# Side-chain swaps in a nanobody designed against a RelE/ParE family toxin

The target was a type II toxin-antitoxin system RelE/ParE family toxin.

Target sequence: MYSVELSQRAQKFLEKLDNHLRERIEERLRKLEENPVPKDVKFIDRANGYKVFRYRIGDYRTLYKVKESEKIVLIAKIDKRPRVYSK

Starting nanobody, numbered sequentially along its chain: DVQLVESGGGLVQPGGSLRLSCAASGFTSDDYVMGWFRQAPGKEREFIGAIIWRTGIKFYAVSEKGRFTISRDNSKNTLYLQMNSLRPEDTAVYYCAADNTIKGILNNPAYWGQGTLVTVSS

Predicted starting complex, target first:
């Protein structure tokens, strides 16, 4: 079973959200502890030997690394997807 | 009435290990963040790491991640800090803290325990 951890960048992003939205995102990220590569993620690349995935949660997207030997899922970045109608 | 009670501190040899516990009571929901801080003599209190209680998602200060591990036991409402490869500079009073938000735990936690002293000395 993996441990899900937040980078400092991910921490800063989540602390800006109101609580109910933050909780929804956190619940989706928690599921990565049981399955670090669910069917709805996209493999992006390898960084320093670790697999990097993108996980979309509603209007948000998350980049995360899987550290297989340490059993860690590191949430590297969370951001809000650009709004289409503002353009 | 929220209460946090640390235990498990003591004297340990360099290179040794110690597990601290923080028993929590008085929370009305699992919607909080709990974490560990320490304060060495003559130094400012420093953040070690925290856990989002509902989900178990963790975050750590950059400097201590490799030797210290945070965990929780939901059934006992208890937070743990496993400290390995201890060094004399880890000597400090270790505090359990809690807040409803990530921003709160990092900046000004609403609740604090009394602290437990860890002394690392040969």
């Amino acid at each position: 079973m993996y441990s899900v951890e937040l980078s400092q960048r991910a921490q800063k992003f989540l602390e800006k959200l109101d609580n109910h939205l933050r909780e929804r995102i956190e619940e989706r990220l928690r599921k990565l502890e049981e399955n670090p590569v669910p069917k709805d993620v996209k493999f992006i690349d390898r960084a320093n030997g670790y697999k990097v995935f993108r996980y979309r949660i509603g209007d948000y997207r998350t980049l995360y690394k899987v550290k297989e030997s340490e059993k860690i899922v590191l949430i590297a970045k969370i951001d809000k997807r650009p709004r289409v109608y503002s353009k | 009435d929220v209460q946090l009670v640390e235990s498990g501190g003591g004297l340990v040899q360099p290179g040794g290990s110690l597990r601290l516990s923080c028993a929590a009571s008085g929370f009305t929901s699992d919607d909080y963040v709990m974490g560990w801080f320490r304060q060495a003599p003559g130094k400012e209190r420093e953040f070690i790491g925290a856990i989002i209680w509902r989900t178990g998602i963790k975050f750590y200060a950059v400097s201590e991640k490799g030797r210290f591990t945070i965990s929780r036991d939901n059934s006992k409402n208890t937070l743990y800090l496993q400290m390995n490869s201890l060094r004399p500079e880890d000597t400090a009073v270790y505090y359990c803290a809690a807040d409803n938000t990530i921003k709160g735990i990092l900046n000004n936690p609403a609740y604090w325990g009394q602290g437990t002293l860890v002394t690392v000395s040969s």

All structures and effects described here are computed predictions, untested by experiment.

## The binder loops facing the target's helices

The first candidate, K103R, was predicted to be a wash. The binder's Lys103, in the CDR3 loop, only grazed target Glu15, and arginine did the same. One long, positive side chain had replaced another with little change in contact, and the starting design remained the running best.

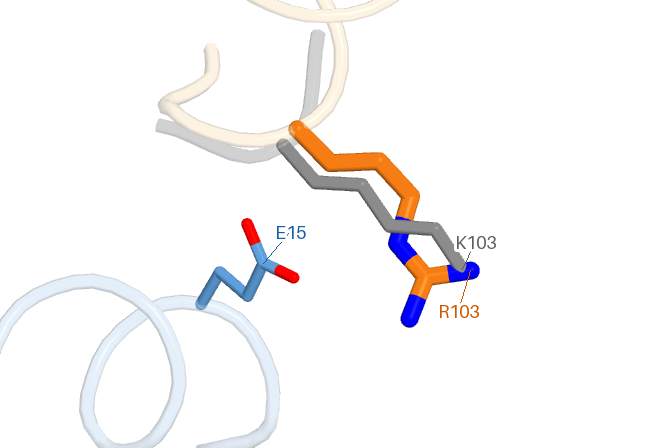
K103R beside target Glu15, with the old side chain in gray, the new one in orange and the target residue in blue. Each close-up shows one of several predicted models, with close polar atoms joined by dashes; the text goes by what most predictions agree on, which may be fewer bonds.

According to the prediction, T55D made the binder far worse at holding the target. The binder's Thr55, in CDR2, had rested against Glu26, Glu27 and Arg30 on a target helix. With aspartate there, no reliable bound arrangement emerged. A negative charge beside two glutamates was probably repelled, despite the nearby arginine.

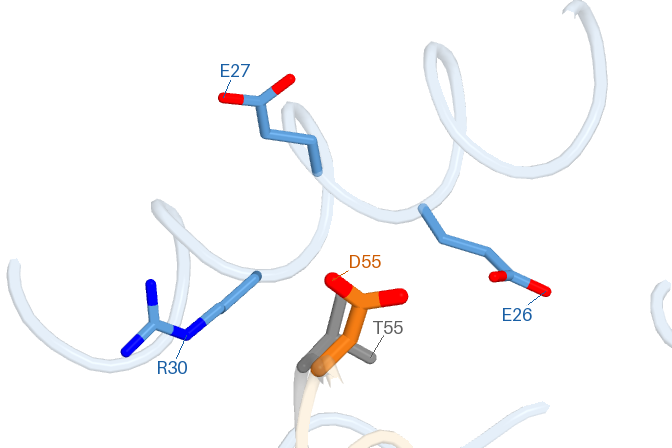
T55D with target Glu26, Glu27 and Arg30.

Judged against the running best, the I102D variant's modelled hold on the target was much looser. The binder's Ile102, in CDR3, had lain against target Glu15, whereas the variant could not be placed with confidence. Aspartate removed a nonpolar surface and introduced a charge like the glutamate's, and either change could have contributed.

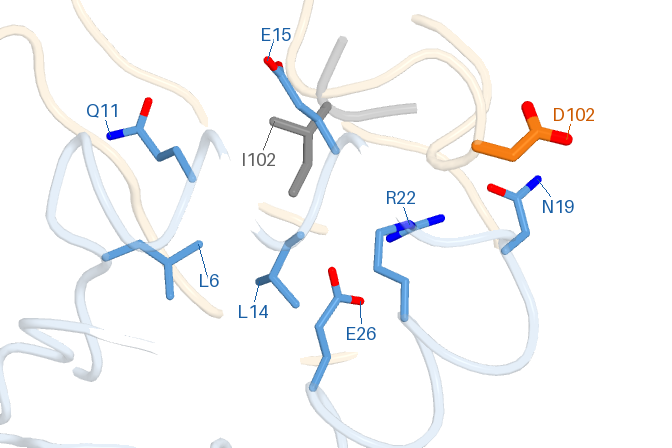
I102D laid onto the earlier design's pose, among target residues including Gln11, Leu14, Glu15 and Arg22.

Next came R54K, and predicted affinity for the target was maintained. The binder's Arg54, in CDR2, had only brushed target Glu23, Glu27 and Arg30, and lysine brushed the latter two. With such light contact, keeping the positive charge may have been enough. The running best kept its arginine.

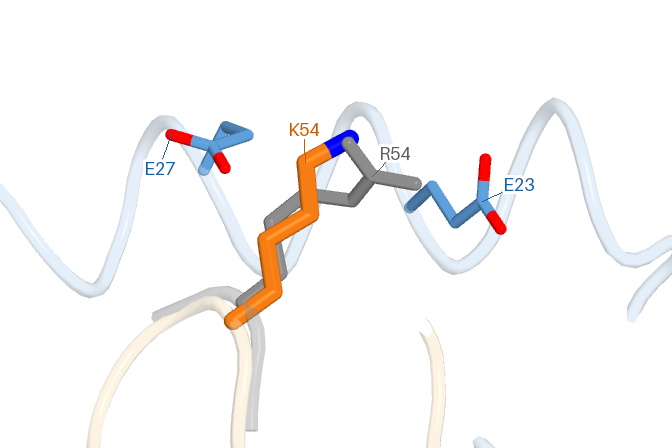
R54K with target Glu23 and Glu27.

Under G56Y, computed affinity held steady. The binder's Gly56, in CDR2, had scarcely reached target Val4. Tyrosine lay against target Arg30, and binder Arg54 gained a backbone hydrogen bond to that same residue. The contacts did not explain why these additions brought no benefit, and the swap was not kept.

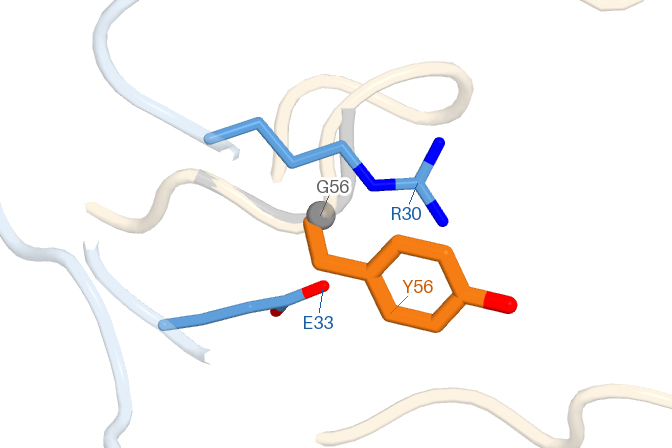
G56Y with target Arg30 and Glu33.

## CDR2 between the target's strand and helix

I57M was likely a large setback, going by the prediction. The binder's Ile57 had spanned Val4 and Leu6 on a target strand and Glu26, Leu29 and Arg30 on the helix. Methionine left the complex without a dependable pose. Although also nonpolar, it is longer and more flexible, which suggested that shape mattered here as well as hydrophobicity.

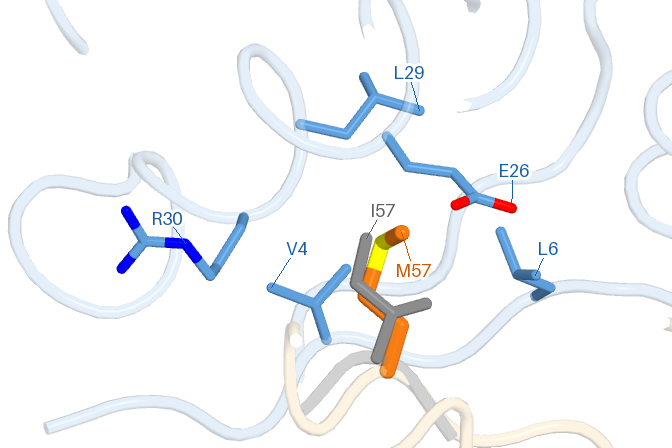
I57M among target Val4, Leu6, Glu26, Leu29 and Arg30.

The prediction was that I52V made the binder worse at holding the target. The binder's Ile52 had pressed against target Glu26. Valine still did so, and binder Arg54 gained a backbone hydrogen bond to target Arg30, so the contacts alone did not account for the loss. Being one carbon smaller, valine may have filled the space less completely.

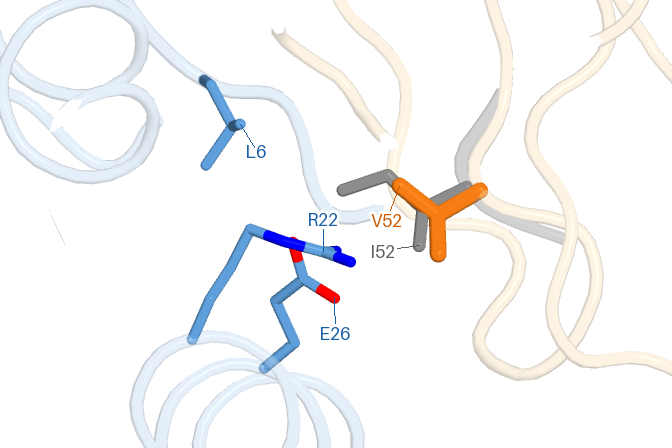
I52V with target Leu6, Arg22 and Glu26.

Compared with the running best, the I57L variant had a looser predicted hold. Leucine kept isoleucine's contacts with target Val4, Leu6, Glu26 and Leu29 but lost the one with Arg30. The two side chains have the same atoms and branch at different carbons. Together with the methionine result, this suggested that isoleucine's branch next to the backbone suited the site.

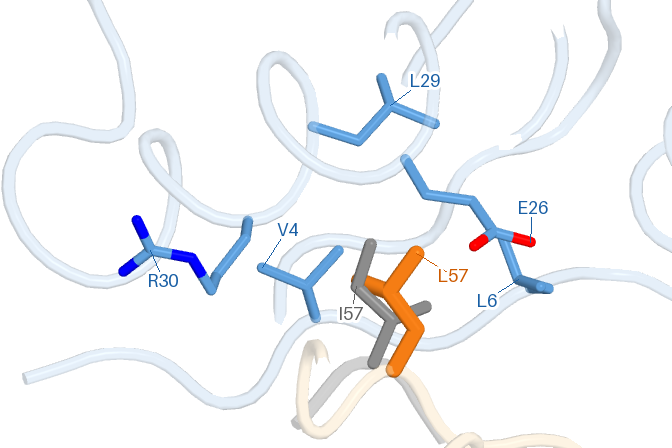
I57L among target Val4, Leu6, Glu26, Leu29 and Arg30.

The next swap was T55V, and predicted affinity improved. Valine has nearly threonine's shape, with a methyl in place of the hydroxyl, and it met the same target residues, Glu26, Glu27 and Arg30. Charged side chains have nonpolar stems, and valine may have covered these without the cost of stripping water from a hydroxyl. The binder's Arg54 also gained a salt bridge with target Glu26, which could have helped. This candidate became the running best.

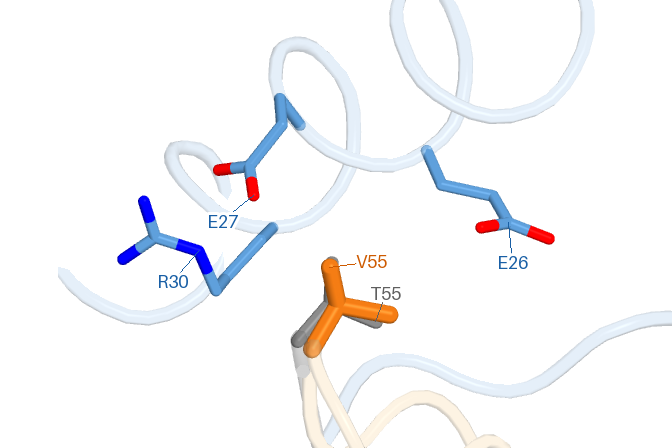
T55V with target Glu26, Glu27 and Arg30.

## Around the target's Leu6

With F59L, made on the design carrying Val55, modelled affinity went down. The binder's Phe59, in CDR2, had touched both Leu6 and Gln11 of the target, while leucine reached only Gln11. Giving up the flat ring and its nonpolar contact with Leu6 was a plausible cause.

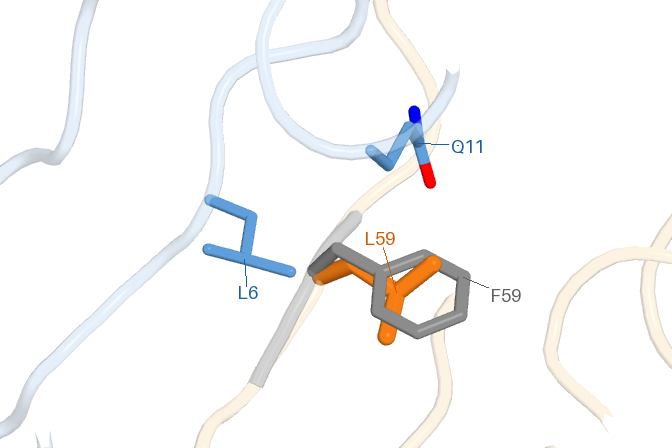
F59L with target Leu6 and Gln11.

F59H was predicted to be an improvement. Where phenylalanine had leaned on target Leu6, histidine formed a hydrogen bond to that residue's backbone, kept the contact with target Gln11 and added Gln8. A flat ring with polar nitrogens seemed a better match for a backbone group and two glutamines. Although binder Ile102 lost its packing against target Glu15, the swap joined T55V in the running best.

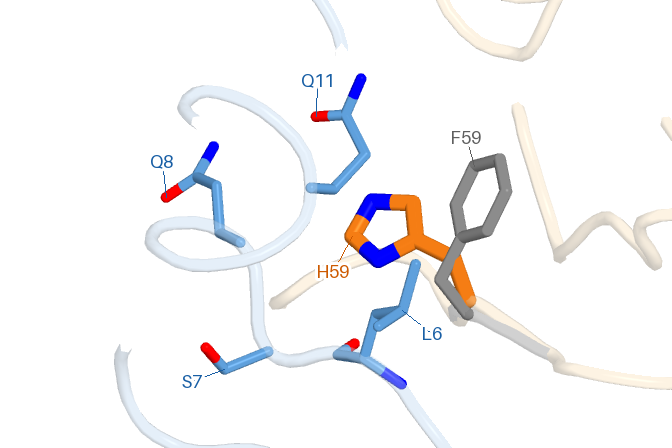
F59H with target Leu6, Ser7, Gln8 and Gln11.

As modelled, I57Q left the binder much worse at holding the target. In the running best, binder Ile57 sat against target Val4, Leu6, Glu26 and Leu29, but glutamine gave no trustworthy pose. Three of those four neighbours were nonpolar, so a buried amide would probably have lacked hydrogen-bond partners.

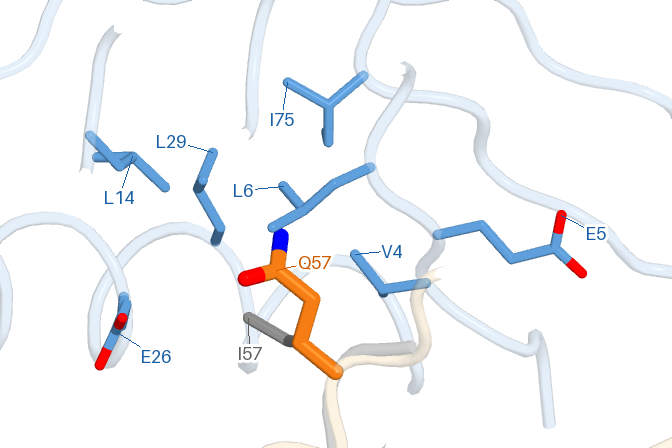
I57Q laid onto the earlier design's pose, among target residues including Val4, Leu6, Glu26 and Leu29.

Set beside the running best, the H59N variant's computed hold was far looser. The binder's His59 had hydrogen-bonded to the backbone of target Leu6 and touched Gln8 and Gln11. Asparagine retained only Gln11. It can form hydrogen bonds too, but perhaps lacked the reach. Across the four residues seen here, a ring appeared to matter, and a polar ring did best.

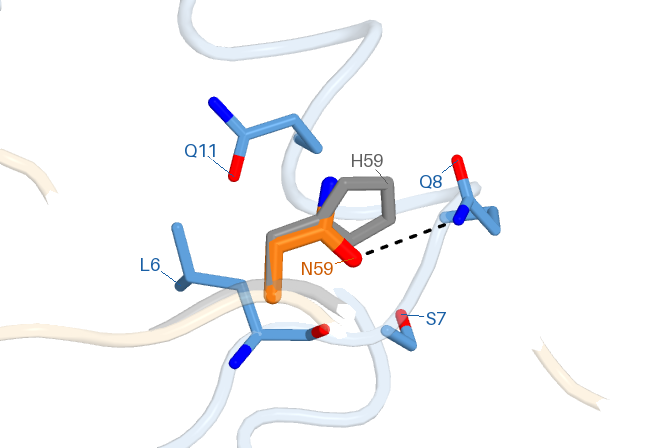
H59N with target Leu6, Ser7, Gln8 and Gln11.

## The helix face from Glu23 to Arg30

V55P followed, and predicted affinity worsened sharply. The binder's Val55 had covered parts of target Glu26, Glu27 and Arg30, while the proline variant had no well-defined placement. Proline restricts the backbone and removes its amide hydrogen, so it may have distorted the CDR2 loop.

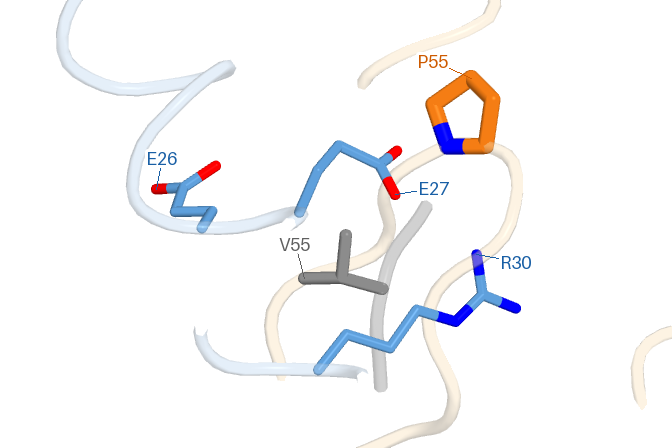
V55P laid onto the earlier design's pose, with target Glu26, Glu27 and Arg30.

Under D31K, expected affinity for the target went up. The binder's Asp31, in CDR1, had held a negative charge close to target Glu23. Lysine lay against that glutamate and formed a salt bridge with it, so one swap apparently both removed a repulsion and added an attraction. The running best now carried D31K alongside T55V and F59H.

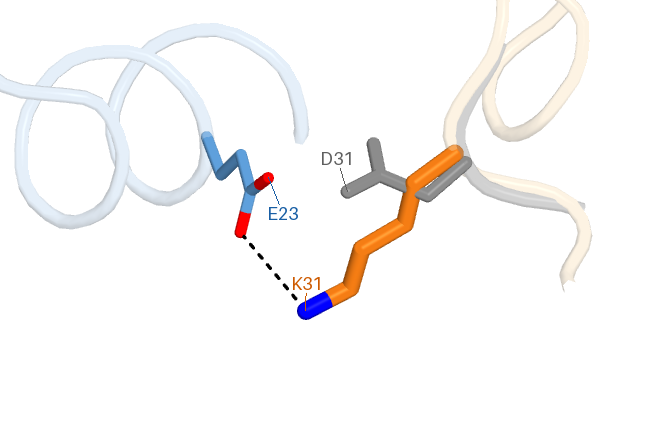
D31K with target Glu23.

R54L was a large predicted setback. By this stage binder Arg54, once a marginal contact, rested on target Glu23 and Glu27 and formed salt bridges with Glu26 and Glu27. Leucine made no consistent contact, and binder Val55 lost its packing against target Glu27. Lysine had been tolerated earlier, which pointed to positive charge as the useful feature, although the two swaps were made on different designs.

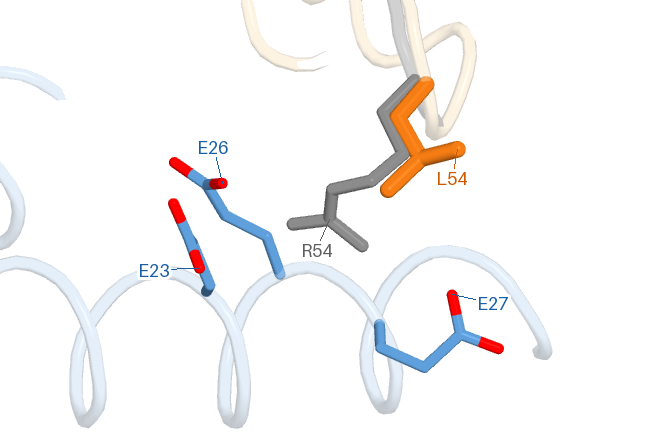
R54L with target Glu23, Glu26 and Glu27.

According to the prediction, V55D greatly weakened the binder's hold. Valine's contacts with target Glu26, Glu27 and Arg30 gave way to an uncertain pose. This echoed T55D, and repulsion from the glutamates was again a likely reason, even with histidine and lysine now at binder positions 59 and 31.

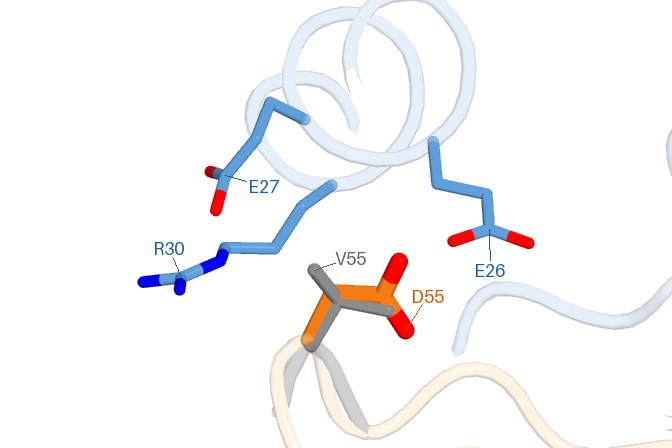
V55D laid onto the earlier design's pose, with target Glu26, Glu27 and Arg30.

## The edge of the target's strand

Judged against the running best, the K58T variant's predicted hold was looser. The binder's Lys58, in CDR2, had paired backbone to backbone with target Val4 and Leu6 and hydrogen-bonded to Ser3. Threonine kept the pairing and added a hydrogen bond to the backbone of Val4, but lost the bond to Ser3. Lysine's reach or charge may have been worth more than the new bond, and the swap was not kept.

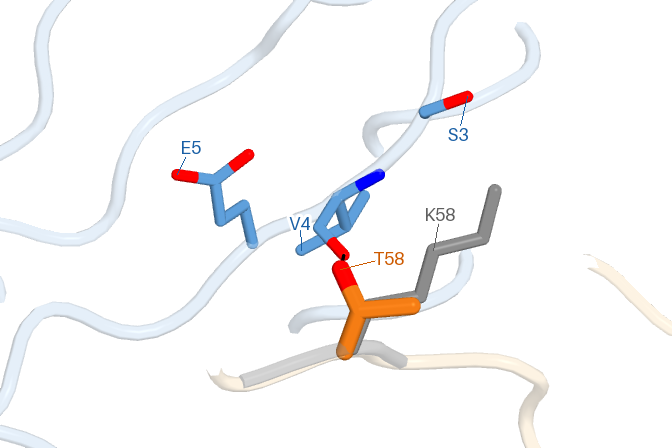
K58T with target Ser3, Val4 and Glu5.

## The whole interface

The best design overall carried D31K, T55V and F59H, and was predicted to hold the target far better than the starting nanobody.

Final sequence: DVQLVESGGGLVQPGGSLRLSCAASGFTSDKYVMGWFRQAPGKEREFIGAIIWRVGIKHYAVSEKGRFTISRDNSKNTLYLQMNSLRPEDTAVYYCAADNTIKGILNNPAYWGQGTLVTVSS

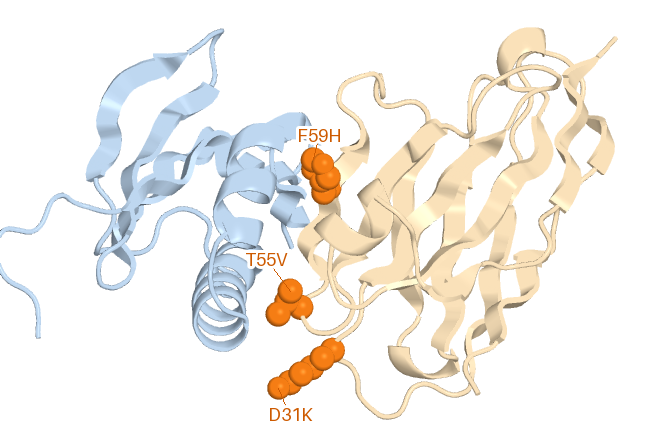
The final complex, with the target in pale blue, the binder in pale orange and the side chains changed by D31K, T55V and F59H as orange spheres.

The predictions favored a binder whose CDR2 bridged the target's strand and helix. On the strand side, binder Lys58 paired with the backbone of target Val4 and Leu6, and position 59 did best with a ring able to hydrogen-bond. Toward the helix, the preference was for nonpolar side chains branched next to the backbone: binder Ile52, Val55 and Ile57, the last touching both strand and helix. The binder's framework residues Tyr60 and Val62 also met target Glu5 and Gln8, respectively, but were never varied.

Facing target Glu23, Glu26 and Glu27, the predictions favored positive charge, supplied by binder Lys31 and Arg54. In CDR3, Ile102 ended up against target Gln11 with a backbone hydrogen bond to Glu15, and binder Lys103, where arginine had earlier served equally well, lay against that glutamate.

The choices to avoid, on these predictions, were aspartate near the target's glutamates at binder positions 31, 55 and 102, proline at 55, loss of the positive charge at 54, shorter side chains at 52 and 58, and loss of the ring at 59. At position 57, even isoleucine's close relatives were disfavored.